# Shaping a minibinder for phosphoribosylglycinamide formyltransferase-1

Here is our target, phosphoribosylglycinamide formyltransferase-1: MTNEQRAEALIQKYGFDFKKISKEEIRLLIKTEITHFQEGSSEYLRLLCGYLYCIGDISDVSLIERAKYDLNMDVGCMIDQEWIDSLKNGGIEDEYVRTRDEIIKSFIFYYKDFKAEDYEMYL

And here is our starting binder, 65 residues long: MDPLRSLIRIVDAAESRDDLEARIAAFLEEVAGSDPSPETLEEVARLVVLARPAFRPKLRREARR

Predicted structure:
């Protein structure tokens, strides 16, 4: 199964009702992917970390930082530093950081029509 | 030294491709001055090759929106 197919399946399961998302499941998926990294994990890790951002638990900053900085260049550049900075600052606007609401809307906009087959043609 | 973390930070911080190349050049001078092992030099070279395409339009530069 491709990373895009896994991402699509997760989006279909949870949608964007962040209160219904099990943050414990998302944390486990991130840790598993870090441990068993495979080709294309970068896009899946981006989705997973974005979900943790949108849930909004500041205790997840360290896990998102592990994913961003401990694997490879592709993952490191795929996960947005803005998410980390926004969690740390409580979701307020700063010089390089949008408000939490803006970041969540951008995440939703990016993923709302996500299809694995569209991403397979992306390259 | 952790070349991976350094280069991720460089790609994140770069404002243009010219800025990226300037930051990479400065990093390479830092590495050269640190008396690096051959293994470190190979890793740095590999990571620089990967960093350049990673600086495409954050992707779609606007992925944050």
């Amino acid at each position: 199964m491709t990373n895009e197919q896994r991402a699509e399946a997760l989006i279909q399961k949870y949608g964007f009702d962040f209160k219904k998302i099990s943050k414990e499941e998302i944390r486990l998926l991130i840790k598993t992917e870090i441990t068993h990294f495979q080709e294309g994990s970068s896009e899946y890790l981006r989705l997973l970390c974005g979900y943790l951002y949108c849930i909004g638990d500041i205790s997840d900053v360290s896990l998102i930082e592990r994913a961003k900085y401990d694997l490879n260049m592709d993952v490191g550049c795929m996960i947005d530093q803005e998410w980390i900075d926004s969690l740390k600052n409580g979701g307020i606007e700063d010089e390089y950081v949008r408000t939490r609401d803006e970041i969540i809307k951008s995440f939703i906009f990016y993923y709302k029509d996500f299809k694995a087959e569209d991403y397979e043609m992306y390259l | 030294m952790d070349p991976l973390r350094s280069l991720i930070r460089i790609v994140d911080a770069a404002e243009s491709r010219d800025d990226l190349e300037a930051r990479i050049a400065a990093f390479l001078e830092e590495v050269a001055g640190s008396d690096p092992s051959p293994e470190t030099l190979e890793e740095v070279a590999r990571l620089v090759v990967l960093a350049r395409p990673a600086f495409r339009p954050k992707l779609r530069r606007e992925a944050r929106r």

Let's begin with the site. On the binder's first helix, Leu4 and Ile8 cover the target's Met73, while Arg5, Ile8 and Arg9 meet target Tyr69. Binder Val11 rests on target Cys77, and binder Asp12 forms a salt bridge with target Lys68. From the binder's third helix, Leu50 and Ala51 also reach target Met73, and Ala54 meets target Cys77.

Every structure and outcome here comes from computation, with no binding measured. We compare each design with the best so far, which we call the working design.

## 1. L7F, I8V and L59E

We begin with L7F, I8V and L59E, which together are predicted to be damaging. In the starting binder, Leu7 only grazes target Met73, Ile8 fits against target Tyr69, Met73 and Gly76, and Leu59 has no lasting target contact. The variant cannot be placed reliably, so we can only suspect that the smaller valine underfills that patch.

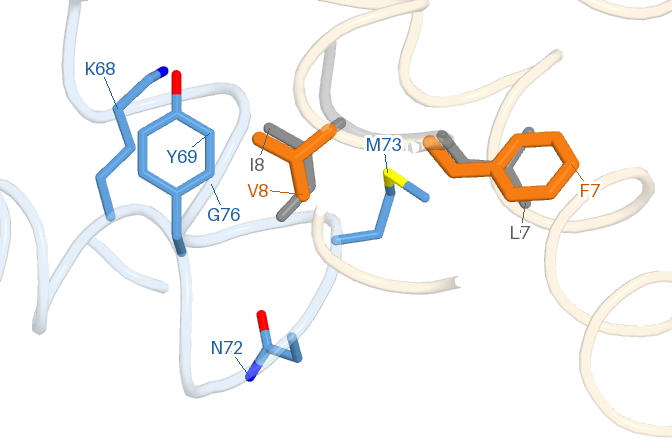
Binder mutations I8V and L7F, with old side chains gray and new ones orange, near target Tyr69, Met73 and Gly76 in blue. The close-ups each come from a single predicted structure, whose polar contacts are dashed; the discussion ignores those that don't recur across predictions.

## 2. D12P, A54S and R60P

For D12P, A54S and R60P, the prediction is severely damaging. No dependable binding geometry emerges. Replacing binder Asp12 removes the charge that pairs with target Lys68, and serine makes the position facing target Cys77 more polar. Both prolines also fall within helices, where they may disrupt backbone hydrogen bonding.

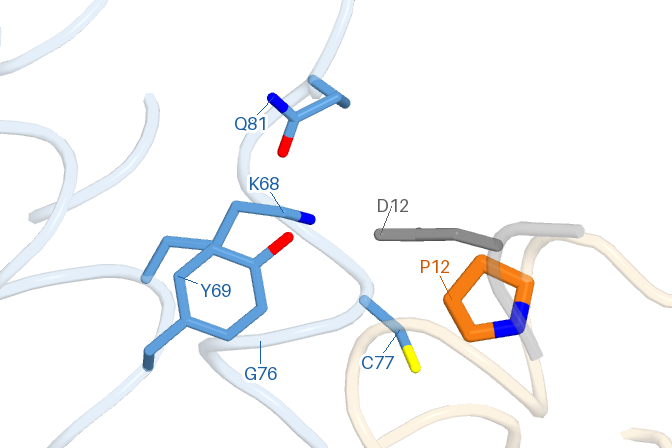
D12P laid onto the earlier design's pose, near target Lys68, Tyr69 and Gln81.

## 3. D2N, R9Q and P57G

Next come D2N, R9Q and P57G, a set predicted to be advantageous. Binder positions 2 and 57 make no consistent target contact before or after, and Gln9 only brushes target Tyr69, where arginine lay against it.

But notice that the binder shifts. Its Arg61 now meets target Met78 and donates a hydrogen bond to the backbone of target Cys77, despite approaching the target's positive Arg46. That foothold may explain the gain, though we cannot credit one mutation. We carry all three forward.

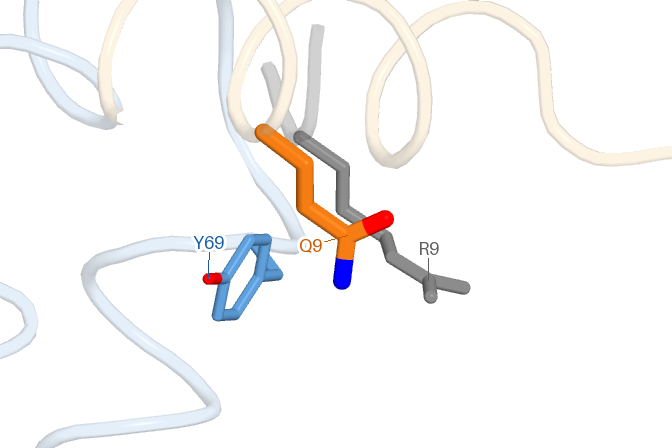
Binder mutation R9Q beside target Tyr69.

## 4. D12L, L50R and R61P

Combining D12L, L50R and R61P is predicted to be very damaging. The model finds no convincing placement. The binder gives up the side chains that pair with target Lys68 and hydrogen-bond to target Cys77, while a charge replaces the leucine on the target's hydrophobic Met73. Any of these could be costly.

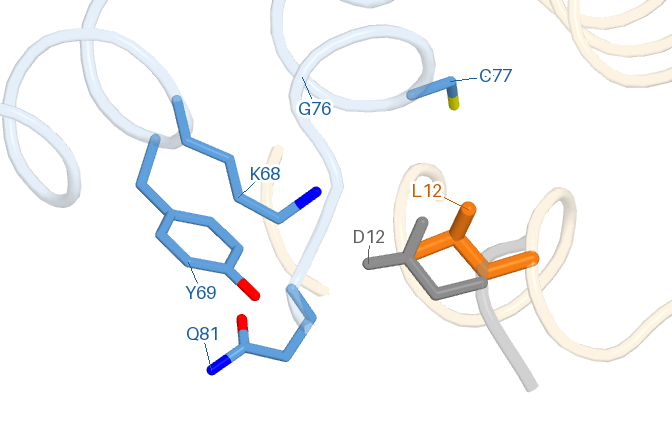
D12L with target Lys68, Tyr69 and Gln81.

## 5. R5Y, R61F and R64F

The aromatic trio R5Y, R61F and R64F is predicted to be damaging. Binder Tyr5 keeps the contact with target Tyr69. Binder Phe61 lies against target Arg46 and Tyr110, giving up Cys77 and Met78, and binder Phe64 trades a hydrogen bond to target Tyr119 for contact with Phe109 and Tyr110. The rings find surfaces to cover, but that apparently fails to repay the lost hydrogen bonds.

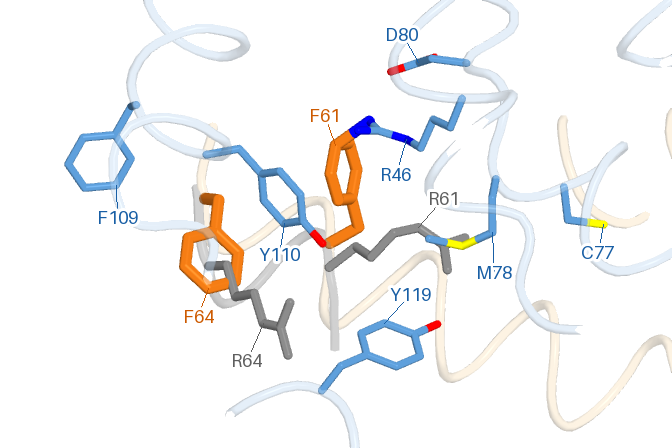
R61F and R64F among target Arg46, Met78, Phe109, Tyr110 and Tyr119.

## 6. N2D, Q9E and A32D

N2D, Q9E and A32D are predicted to be tolerated, with essentially no change. Binder Glu9 skims target Tyr69 just as glutamine does, and binder positions 2 and 32 still have no regular partner on the target. Negative charge seems acceptable at these spots, but we keep the working design.

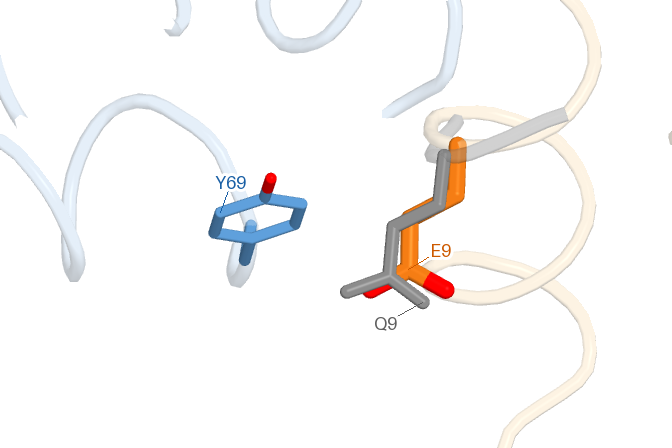
Q9E next to target Tyr69.

## 7. L4N, A51W and R61A

With L4N, A51W and R61A, we get a strongly damaging prediction. The binder's position becomes uncertain, so we reason from the old contacts. Asparagine is a polar substitute for the leucine on target Asn72 and Met73, tryptophan may crowd that same methionine, and alanine's side chain cannot hydrogen-bond to target Cys77.

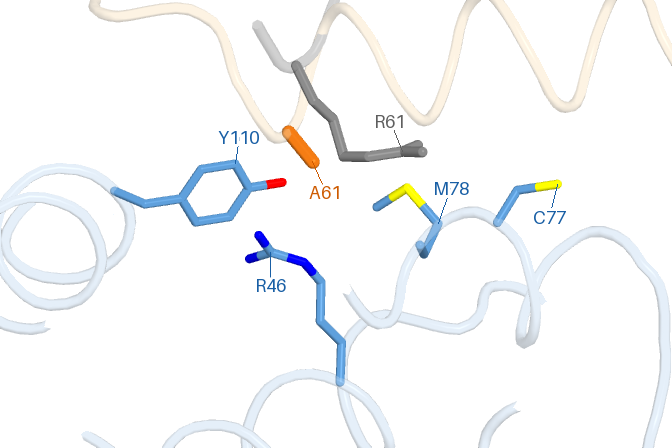
R61A with target Arg46, Cys77, Met78 and Tyr110.

## 8. L4M, L7I and I8V

Now take L4M, L7I and I8V, which are predicted to be highly damaging. All three binder positions keep their partners around target Met73, and binder Met4 even adds target Tyr69. The contacts alone don't explain the loss. Perhaps this patch needs particular shapes as well as hydrophobic character.

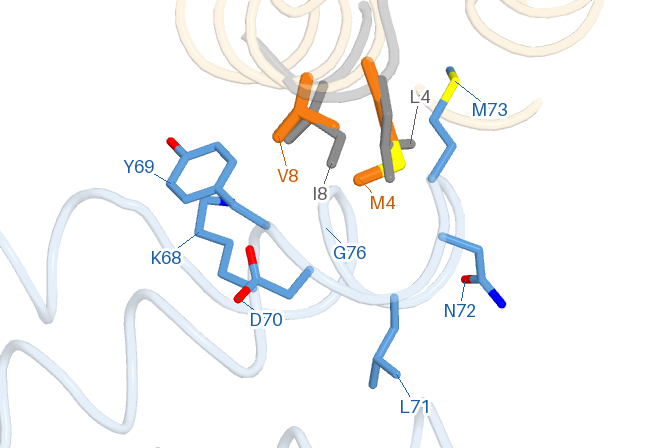
I8V and L4M by target Tyr69, Asn72, Met73 and Gly76.

## 9. Q9R, G33E and R56P

The predicted effect of Q9R, G33E and R56P is damaging. Binder Arg9 regains fuller contact with target Tyr69, and binder Arg65 gains a salt bridge with target Glu82. Positions 33 and 56 of the binder have no firm target contact either way, so the cost may be internal, possibly from proline in the third helix.

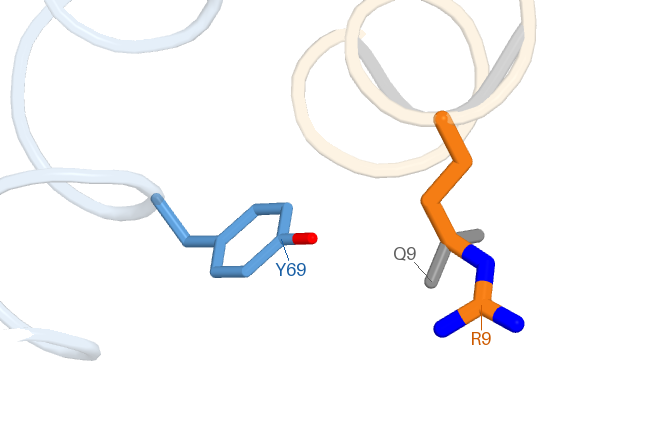
Q9R alongside target Tyr69.

## 10. R5F, V11I and D12M

R5F, V11I and D12M are predicted to be severely damaging. The original side chains meet target Tyr69, Cys77 and Lys68, respectively, and the variant has no trustworthy placement. Methionine cannot keep the salt bridge to that lysine, which is one plausible cause.

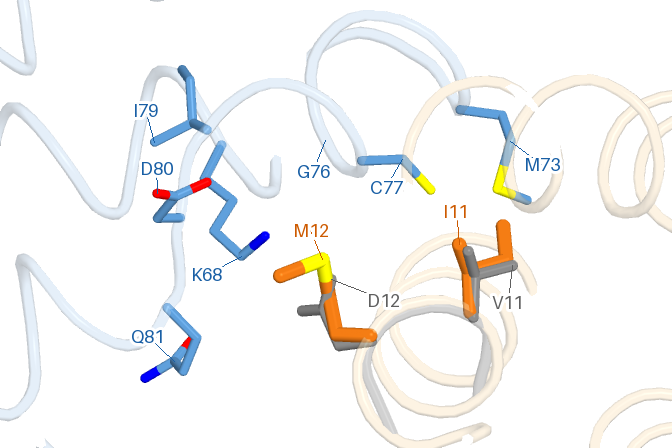
D12M and V11I laid onto the earlier design's pose, near target Lys68 and Cys77.

## 11. S6D, D35G and E62D

For S6D, D35G and E62D, the prediction is advantageous. These binder positions lie in the first helix, a loop and the third helix, and none holds a target contact before or after, so any effect is presumably indirect.

We adopt all three. In this working design, binder Arg61 also forms a salt bridge with target Asp80 and a hydrogen bond to the backbone of target Met78, while binder Arg65 pairs with target Asp80 and Glu82.

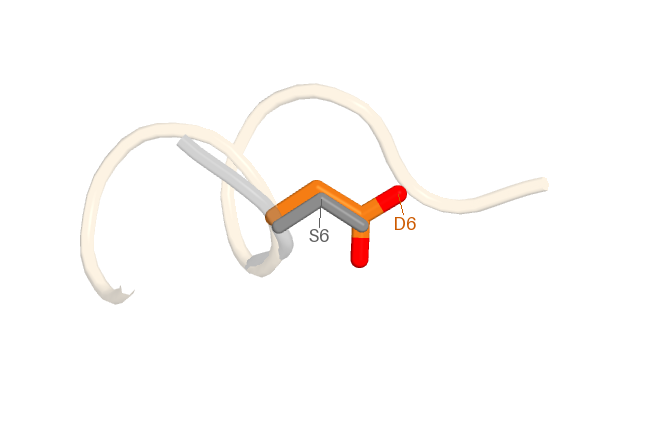
Binder mutation S6D, with no target residue close enough to draw.

## 12. G35D, V48K and G57P

Together, G35D, V48K and G57P are predicted to be very damaging. Of the replaced binder residues, only Gly57 even grazes the target, at Met78, and the variant cannot be docked with confidence. Since Asp35 and Pro57 both occur in the starting binder, suspicion falls on its Lys48, whose charge might disturb packing between helices.

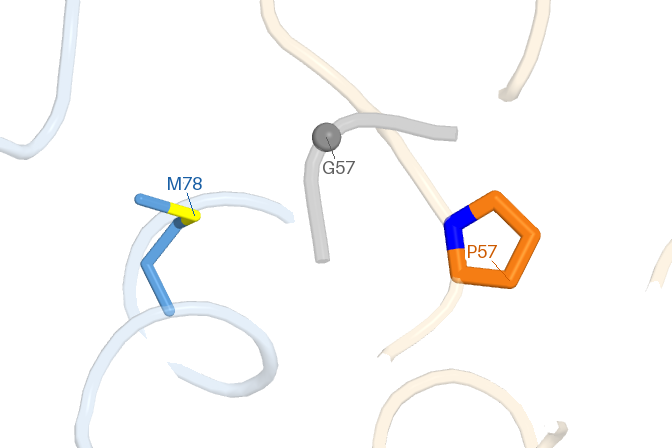
G57P laid onto the earlier design's pose, beside target Met78.

## 13. L4I, R5Y and G57K

Then we have L4I, R5Y and G57K, predicted to be damaging. Binder Lys57 gains a salt bridge with target Asp74 and leans on Met78, while binder Tyr5 stays on target Tyr69. However, the binder's Ile4 loses target Met73, its Gln9 leaves Tyr69, and its Arg61 loses the hydrogen bond to Cys77. Those losses seem to outweigh the new charge pair.

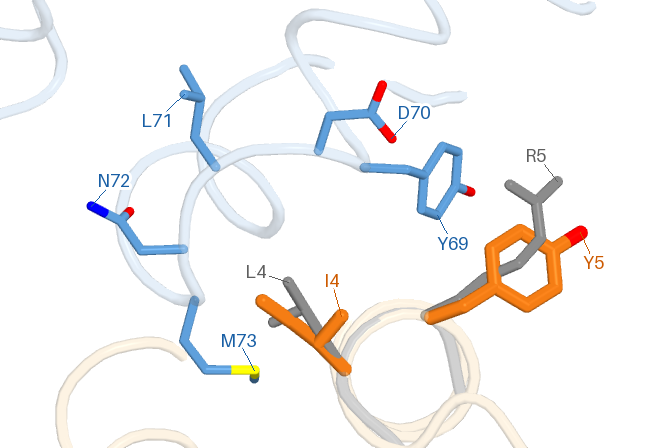
L4I and R5Y near target Tyr69, Asn72 and Met73.

## 14. Q9R, F55L and D62E

Q9R, F55L and D62E come out as damaging in the prediction. Binder Arg9 lies against target Tyr69, as Gln9 does in the working design, and binder positions 55 and 62 make no persistent target contact. Here the contacts offer no clear explanation.

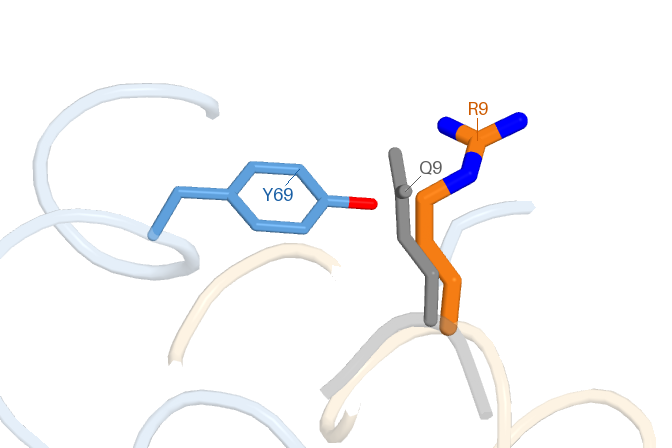
Binder mutation Q9R with target Tyr69.

## 15. R5K, I8V and R61M

Making R5K, I8V and R61M is predicted to be highly damaging. The binder's Lys5 and Val8 keep their partners. Its Met61 still touches target Met78, but the backbone hydrogen bonds and the salt bridge to target Asp80 disappear, and binder Arg60 loses target Tyr122. The missing polar network is a likely cause, though valine may contribute.

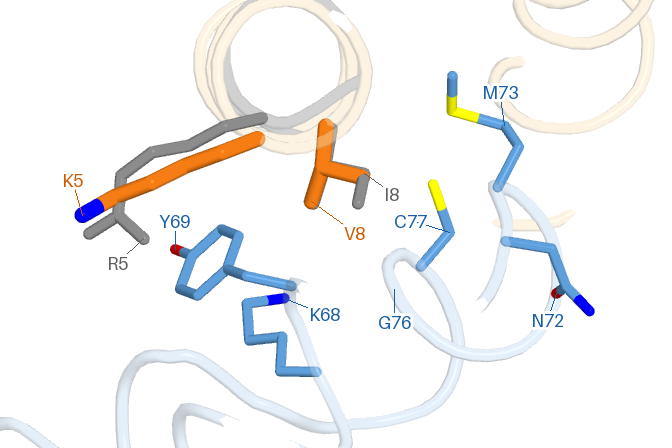
I8V and R5K near target Tyr69, Met73 and Gly76.

## 16. L7P, R61K and R65H

The set L7P, R61K and R65H is predicted to be strongly damaging. We get no reliable complex. Proline replaces a helical leucine that touches target Met73, lysine probably cannot reproduce arginine's spread of hydrogen bonds, and mostly neutral histidine is a poorer partner for target Asp80 and Glu82.

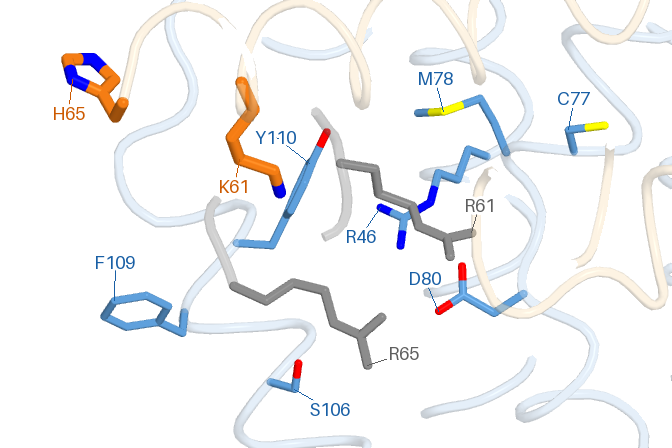
R61K and R65H laid onto the earlier design's pose, near target Cys77, Met78 and Asp80.

## What this target wants from a binder

Our best overall is design 11: MNPLRDLIQIVDAAESRDDLEARIAAFLEEVAGSGPSPETLEEVARLVVLARPAFRGKLRRDARR

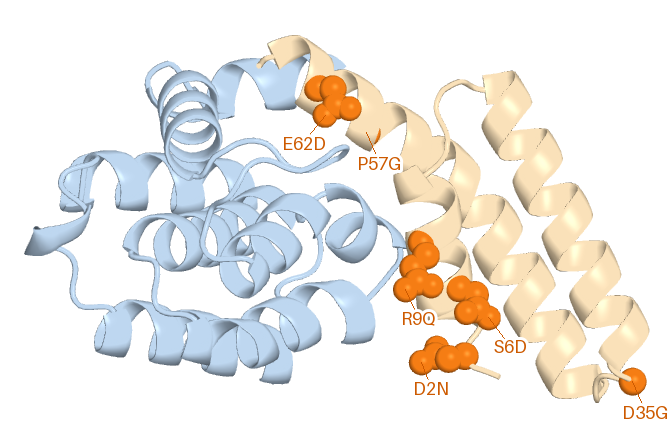
The whole final complex, with the target pale blue, the binder pale orange and side chains that differ from the start as orange spheres.

This design carries D2N, S6D, R9Q, D35G, P57G and E62D. It is predicted to be far better than the start, with a confidently modelled interface. Because the mutations always come in groups, our lessons about single positions remain inferences.

First, the predictions favor a closely fitted hydrophobic surface over target Met73 and Cys77. The binder supplies it with Leu4, Leu7, Ile8 and Val11 on the first helix, and Leu47, Leu50 and Ala54 on the third. At the edge, binder Arg5 and Gln9 cover target Tyr69, and the acidic binder Asp12 pairs with target Lys68.

Second, they favor arginines near the binder's C terminus. Its Arg61 reaches the backbone of target Cys77 and Met78 and the charge of Asp80, and every design that replaces it fares worse. Binder Arg64 hydrogen-bonds to target Tyr119, binder Arg65 pairs with target Asp80 and Glu82, and binder Arg60 rests on target Tyr122.

Finally, they argue against adding prolines to the binder's helices, shrinking its Ile8 to valine, putting polar or bulky groups against target Met73, and trading established hydrogen bonds or salt bridges for hydrophobic contact.